Researcher: The target is human calsequestrin-2: LNFPTYDGKDRVVSLSEKNFKQVLKKYDLLCLYYHEPVSSDKVTQKQFQLKEIVLELVAQVLEHKAIGFVMVDAKKEAKLAKKLGFDEEGSLYILKGDRTIEFDGEFAADVLVEFLLDLIEDPVEIISSKLEVQAFERIEDYIKLIGFFKSEDSEYYKAFEEAAEHFQPYIKFFATFDKGVAKKLSLKMNEVDFYEPFMDEPIAIPNKPYTEEELVEFVKEHQRPTLRRLRPEEMFETWEDDLNGIHIVAFAEKSDPDGYEFLEILKQVARDNTDNPDLSILWIDPDDFPLLVAYWEKTFKIDLFRPQIGVVNVTDADSVWMEIPDDDDLPTAEELEDWIEDVLSGKIN

The starting nanobody, numbered sequentially rather than by an antibody scheme, is: QVQLQESGGGLVQAGGSLRLSCTTSGFVIDRLAFSWFRQAPGEEREFVGAISWSGRNTDYADSVKGRFTISRDNAKNTFYLQMNSLKTEDTAVYYCAKSRFRWSDDTPSEYDYWGQGTQVTVSS

Here is the predicted structure of the unmutated complex.
Amino acid sequence: LNFPTYDGKDRVVSLSEKNFKQVLKKYDLLCLYYHEPVSSDKVTQKQFQLKEIVLELVAQVLEHKAIGFVMVDAKKEAKLAKKLGFDEEGSLYILKGDRTIEFDGEFAADVLVEFLLDLIEDPVEIISSKLEVQAFERIEDYIKLIGFFKSEDSEYYKAFEEAAEHFQPYIKFFATFDKGVAKKLSLKMNEVDFYEPFMDEPIAIPNKPYTEEELVEFVKEHQRPTLRRLRPEEMFETWEDDLNGIHIVAFAEKSDPDGYEFLEILKQVARDNTDNPDLSILWIDPDDFPLLVAYWEKTFKIDLFRPQIGVVNVTDADSVWMEIPDDDDLPTAEELEDWIEDVLSGKIN
Amino acid sequence: QVQLQESGGGLVQAGGSLRLSCTTSGFVIDRLAFSWFRQAPGEEREFVGAISWSGRNTDYADSVKGRFTISRDNAKNTFYLQMNSLKTEDTAVYYCAKSRFRWSDDTPSEYDYWGQGTQVTVSS
């Protein structure tokens, strides 16, 4: 992303008990920085200044959108922070509609711009043509849902749309009102299909038609796919979602031929093992995390731009990595499956 | 159809305890803020306390602070009001309410959905 030079205009509004109702009611979508007190502590001052500059730059880039940018001083406005439910200083909160979301992604300008742009879009994308079906089918690295409904006025479409708002922008929701599209996708009226990343076959969500609550519950129960991509906009939430204190982590640079081939092998392993509830491989494309490459290379003692698979302990970040020789041979799907079985059985930790 | 329904009210002696529940239907409570109010006969609705969208922050009216505790269970779409050391002054109809906005306040007009209420009677 090309960002403009910050023009120096103050676009982030400081909230107080006197102005917060007026400011927060002005926008349906707000980005709120709950910052530590501005003090003589040099570390805290530098962290505040960096984050404030990031937020001002994001506000500049998005100045033509209906998005509010605000901040709350944790000490100066402690009563307001309590009223708004903020308890973690230095955090960024996303206020959308009547809901508050703690942002668990990288506090970086490009991440925030993309995240906020995704949140201002309609929560459900309508598919009405063969070309749009093909575009839907090409999306493989997201959880996605698609439903067939009579019209946008259907109570079942409205329940689907409400469920979509709950997971926006992390999970992709699609709908069609076109019988031809529904036939191409083998969808029955009011049926919703759930696609796990990298799988060719969806799951028809049982017991149609659905309420919002039923759809939300189904999606929550199926949020840990067998192979998932780590994304900057949710990286900390994803990392907290470990299995038995570990993550199986695979580095594969999609833009590199060896990384692309390794990812294809990982997809095959995932397809062949999707029934194993104890397996969730976390795929990291190092191109998504340029600011973290040096930290991870030092921590894990590996080259992130080569195919790598390992197990990482979430408590102390200790890791063990499969030996993949420097020659041209990548591990086969069978070799990966054998290594994974050793990890899951405890032979490797 | 969005609904809030209180339960758990009843007759209790002064010094006793009650736990009220507010169960929701027609929406998911995650990331939303809620409050408890009460209304004695002939009085206006009075703020009792609030729980934040995360469940980690609570606020209470001075009259109940230290005696009442609010909690939430998002998996059950339910909020609770634990009332201890009850006084005759606590006699009222108790209501749960969903905030219209992203905050909780002592002002009833900032709430868009209300339960039907549950009677709590504290005898001496």

Modeller: All structures and outcomes here are computed predictions, and none has been tested experimentally.

Researcher: The first candidate is p.Asn57Trp, in the binder's CDR2, where Asn57 rests against target Gly85. Is predicted binding tighter, looser or the same?

Modeller: Much looser, so the starting sequence remains the working design. The nanobody has no reliable placement on the target. Tryptophan may be too bulky for this spot.

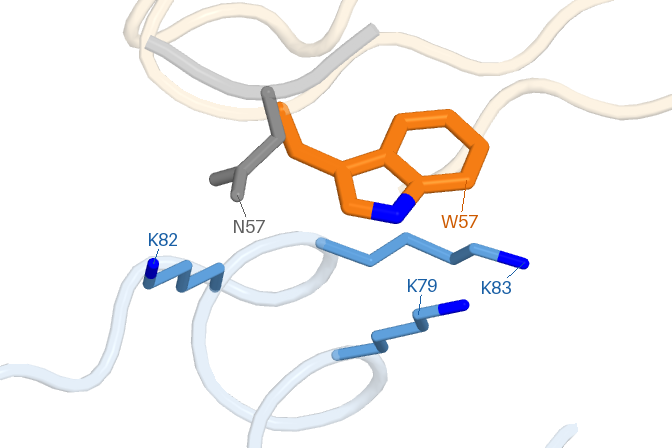
The p.Asn57Trp site, with the old binder overlaid on the new pose, the old side chain gray, the new one orange, and target Lys79, Lys82 and Lys83 blue. The close-ups each come from a single predicted structure, whose polar contacts are dashed; the discussion ignores those that don't recur across predictions.

Researcher: In CDR3, binder Arg102 hydrogen-bonds to the backbone of target Leu24, Tyr27, Asp28 and Gly97, and lies against Leu95, Gly97 and Asp98. What is the verdict on p.Arg102Val?

Modeller: Strongly detrimental in the prediction, so arginine stays. No convincing pose emerges, probably because valine has neither arginine's reach nor its hydrogen-bond donors for backbone carbonyls.

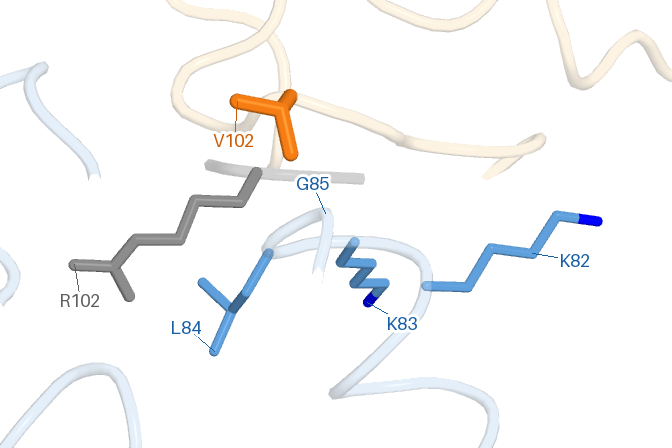
The p.Arg102Val overlay, with target Lys82, Lys83, Leu84 and Gly85.

Researcher: Back at binder Asn57, beside target Gly85, would p.Asn57Thr be preferred over the working design?

Modeller: Yes, it is predicted to bind better and is carried forward. Thr57 only grazes target Lys82, Gly85 and Asp87, so the contacts don't explain the gain. A small, branched side chain may suit the local backbone shape.

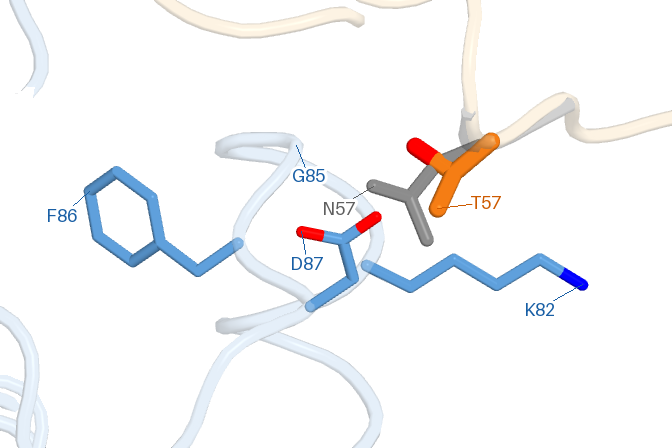
The p.Asn57Thr site, with target Lys82, Gly85, Phe86 and Asp87.

Researcher: In CDR3, binder Phe101 touches target Lys25, while binder Trp103 nestles among target Phe20, Lys21, Leu24, Lys25, Lys83 and Leu84. If the working design acquires p.Phe101Val/p.Trp103Gln, which way does binding move?

Modeller: Sharply downward, the prediction says, and neither mutation is kept. The pose becomes uncertain. Losing a large ring between two target helices is a plausible cause, but the mutations' effects cannot be separated.

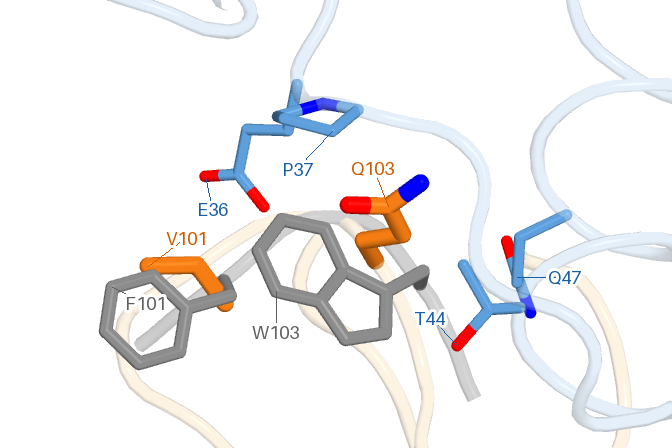
The p.Phe101Val/p.Trp103Gln overlay, with target Glu36, Pro37, Thr44 and Gln47.

Researcher: Binder Trp53, in CDR2, hydrogen-bonds to the backbone of target Leu84 and Gly85 and presses against Gly85, Tyr93 and Thr100. Binder Phe101 meets target Lys25. Is p.Trp53Leu/p.Phe101Ile tighter, looser or the same?

Modeller: Far looser as modelled, so both aromatics stay. There is no dependable pose to inspect. Leucine cannot donate tryptophan's side-chain hydrogen bond, and both replacements give up flat packing surfaces, so either could contribute.

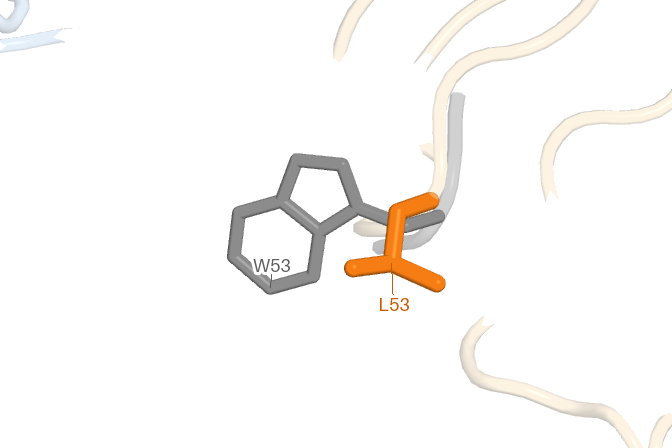
The p.Trp53Leu overlay, with no target residue near enough to draw.

Researcher: Binder Arg102 bonds to the target backbone around Leu24 and Gly97, and binder Trp103 sits between the helices. Your verdict on p.Arg102Met/p.Trp103Thr?

Modeller: Highly detrimental to computed binding, leaving the working design unchanged. The nanobody cannot be placed with confidence. Methionine lacks arginine's polar tip and threonine covers far less surface than tryptophan; both losses may matter.

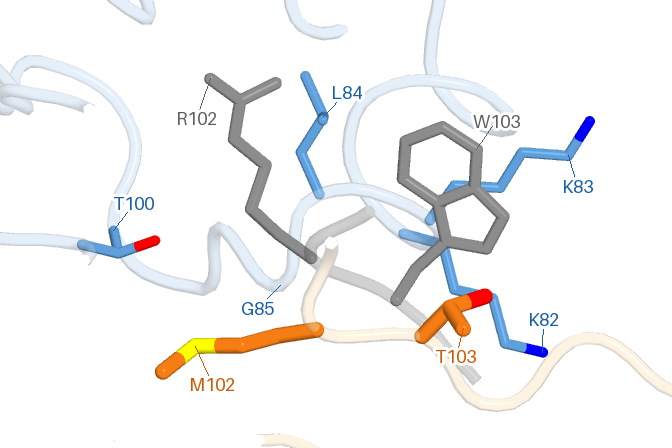
The p.Arg102Met/p.Trp103Thr overlay, with target Lys82, Lys83, Leu84, Gly85 and Thr100.

Researcher: Binder Leu32, in CDR1, contacts target Asp98 and Arg99, and binder Phe101 leans on target Lys25. Would p.Leu32Tyr/p.Phe101Tyr be preferred?

Modeller: Yes, it is expected to bind better and becomes the working design. Tyr32 touches and hydrogen-bonds to target Asp98, while Tyr101 still meets target Lys25. Binder Arg31 gains a salt bridge to target Glu212, and binder Thr57 a hydrogen bond to target Lys82's backbone, though CDR1 loses backbone bonds to target Arg99. Tyr32's hydroxyl may help, but this pair doesn't isolate it.

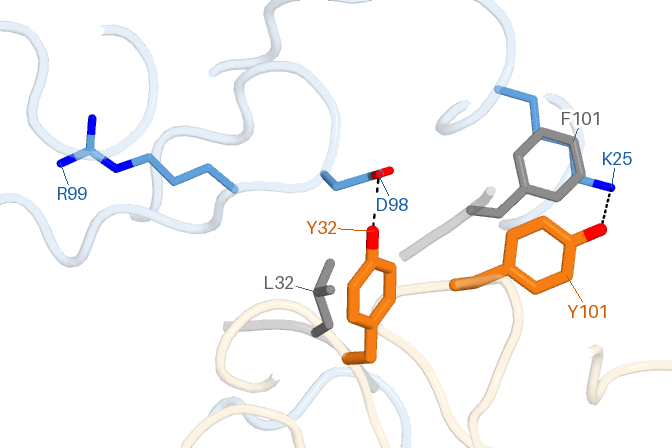
The p.Leu32Tyr/p.Phe101Tyr sites, with target Lys25, Asp98 and Arg99.

Researcher: Binder Ser104, in CDR3, shares a backbone-to-backbone hydrogen bond with target Lys83. Where would p.Ser104Gln move binding?

Modeller: Slightly downward in the prediction, so it is set aside. Gln104 keeps that bond, lies against target Lys83 and bonds to target Lys82's backbone, while binder Thr57 loses its own bond there. That trade may not repay the cost of ordering a flexible side chain.

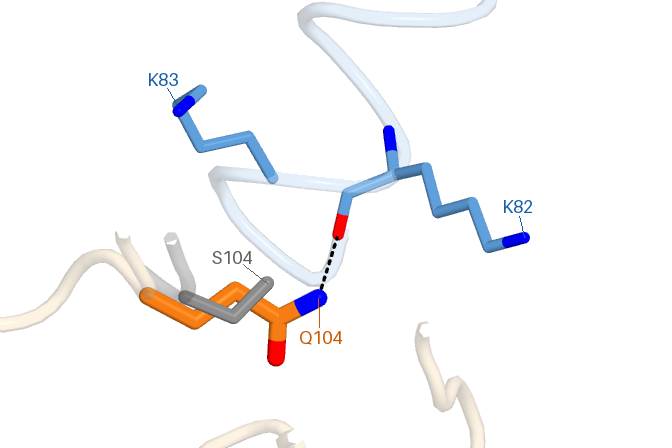
The p.Ser104Gln site, with target Lys82 and Lys83.

Researcher: Binder Tyr101 rests on target Lys25. With p.Tyr101Asp, is binding tighter, looser or the same?

Modeller: About the same as computed, and the working design keeps tyrosine. Asp101 makes no lasting target contact, though binder Asp59 gains a salt bridge to target Lys82. The ring at 101 appears dispensable here, which hints that the tryptophan losses mattered more in the earlier pairs.

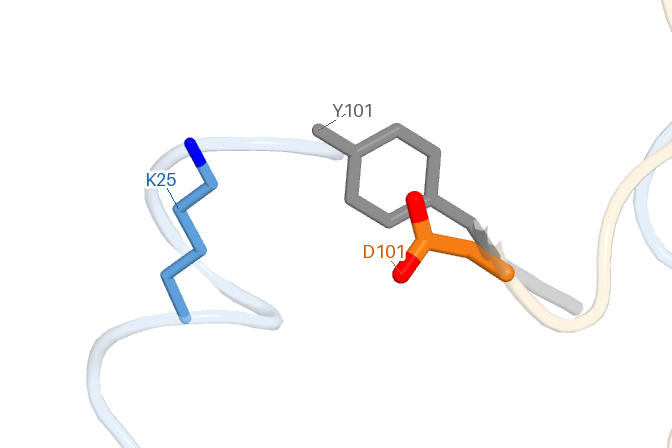
The p.Tyr101Asp site, with target Lys25.

Researcher: Returning to binder Ser104 and its backbone bond with target Lys83, what is the verdict on p.Ser104Glu?

Modeller: Severely detrimental to predicted binding, so it is dropped. Glu104 hardly reaches target Lys83, the pose shifts, and CDR1 loses contacts with target Glu212, Glu213 and Val216. Nearby lysines don't guarantee a salt bridge, and the contacts leave the cause of the shift unclear.

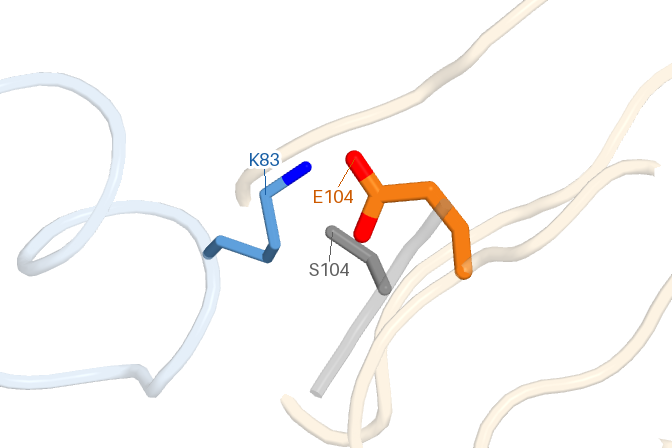
The p.Ser104Glu site, with target Lys83.

Researcher: Would p.Ser104Trp, replacing that same serine beside target Lys83, be preferred over the working design?

Modeller: Yes, modelled binding improves, and the mutation is kept. Trp104 lies against target Lys82 and Lys83, whose long hydrocarbon stems probably suit a broad ring better than a polar side chain. Binder Thr58 gains a backbone hydrogen bond to target Lys82. The backbone bond to target Lys83 goes, as do CDR1 contacts with target Glu212, Glu213 and Val216, so those seem expendable.

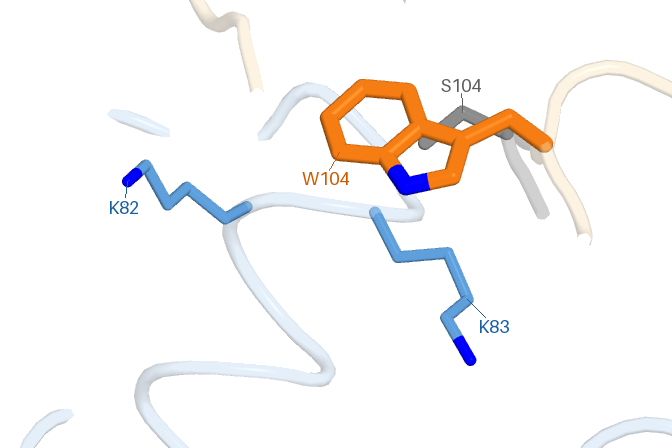
The p.Ser104Trp site, with target Lys82 and Lys83.

Researcher: Binder Arg56, in CDR2, touches target Asp87 and forms salt bridges with it and target Glu102. If the working design acquires p.Arg56Glu, which way does binding move?

Modeller: Probably nowhere; the prediction stays about flat, and arginine is retained. Glu56 sits against the like-charged target Asp87, while binder Ser54 gains a hydrogen bond to target Gly85's backbone. The contacts don't fully explain this tolerance; perhaps water screens the charges.

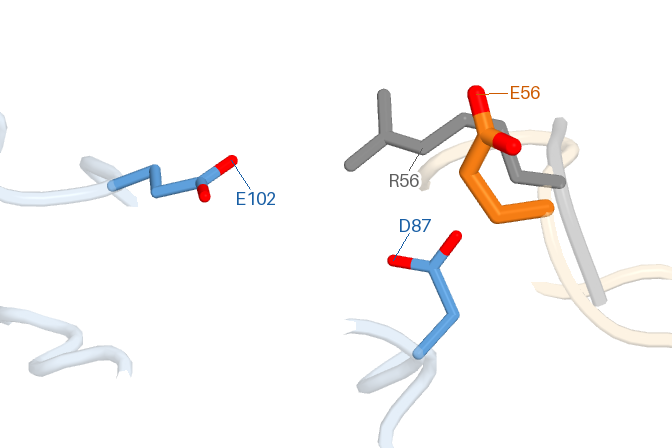
The p.Arg56Glu site, with target Asp87 and Glu102.

Researcher: Binder Thr57 now touches target Lys82 and bonds to its backbone. Is p.Thr57Tyr tighter, looser or the same?

Modeller: Looser by prediction, so threonine stays. Tyr57 spreads over target Lys82, Gly85, Phe86 and Asp87 and bonds to Phe86's backbone, but binder Trp53 loses its packing against target Tyr93 and Glu102. As with tryptophan at 57, bulk may disturb how CDR2 sits.

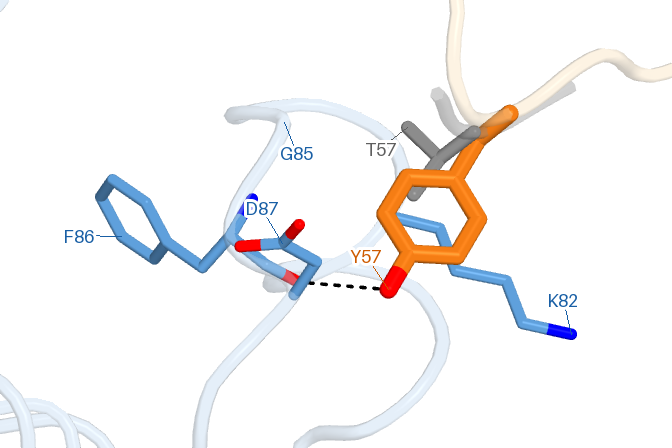
The p.Thr57Tyr site, with target Lys82, Gly85, Phe86 and Asp87.

Researcher: Binder Tyr32 contacts and hydrogen-bonds to target Asp98. Your verdict on p.Tyr32Val?

Modeller: Slightly detrimental as modelled, so tyrosine remains. Val32 has no persistent target contact, suggesting that reaching target Asp98 brings a modest benefit.

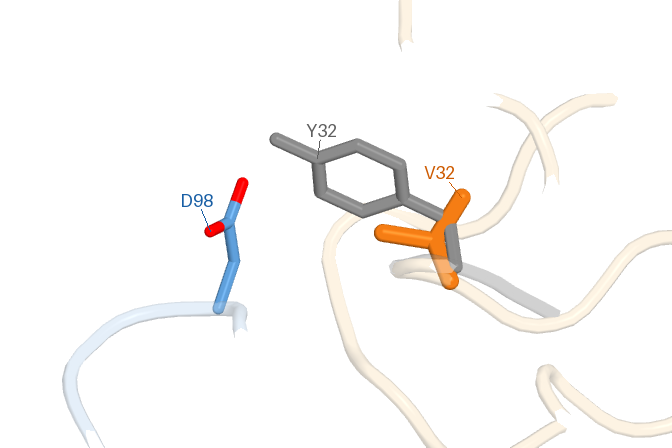
The p.Tyr32Val site, with target Asp98.

Researcher: Which design ranks best overall?

Modeller: The one carrying p.Leu32Tyr/p.Asn57Thr/p.Phe101Tyr/p.Ser104Trp. It is predicted to bind far better than the start, with a confidently modelled interface. Its sequence is: QVQLQESGGGLVQAGGSLRLSCTTSGFVIDRYAFSWFRQAPGEEREFVGAISWSGRTTDYADSVKGRFTISRDNAKNTFYLQMNSLKTEDTAVYYCAKSRYRWWDDTPSEYDYWGQGTQVTVSS

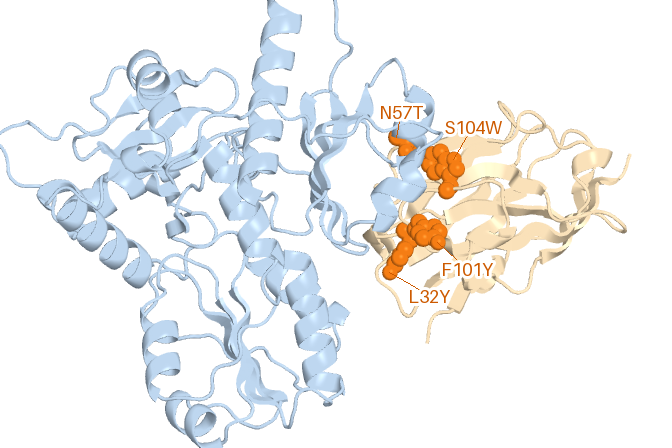
The whole final complex, with the target pale blue, the binder pale orange and side chains that differ from the start as orange spheres.

Researcher: What does this target want from a binder?

Modeller: The predictions favor an interface built on binder Arg102, Trp103 and Trp53. In the final design, Arg102 hydrogen-bonds to target Thr100 and the backbone of Gly97 and Arg99. Trp103 fits among nonpolar side chains and lysine stems of two target helices, while Trp53 covers target Gly85, Tyr93, Thr100 and Glu102. The case for these tryptophans is less direct, since neither is mutated alone.

Around that core, they favor a small threonine at binder position 57, a broad aromatic at 104 against target Lys82 and Lys83, and, more mildly, a tyrosine at 32 reaching target Asp98. Binder positions 56 and 101 each tolerate an acidic replacement. Binder Asp105 and Glu110 form salt bridges with target Lys21, though no candidate tests their worth.

The predictions argue against shrinking the core residues, placing large rings at 57, or putting glutamate at 104, where glutamine also carries a slight cost.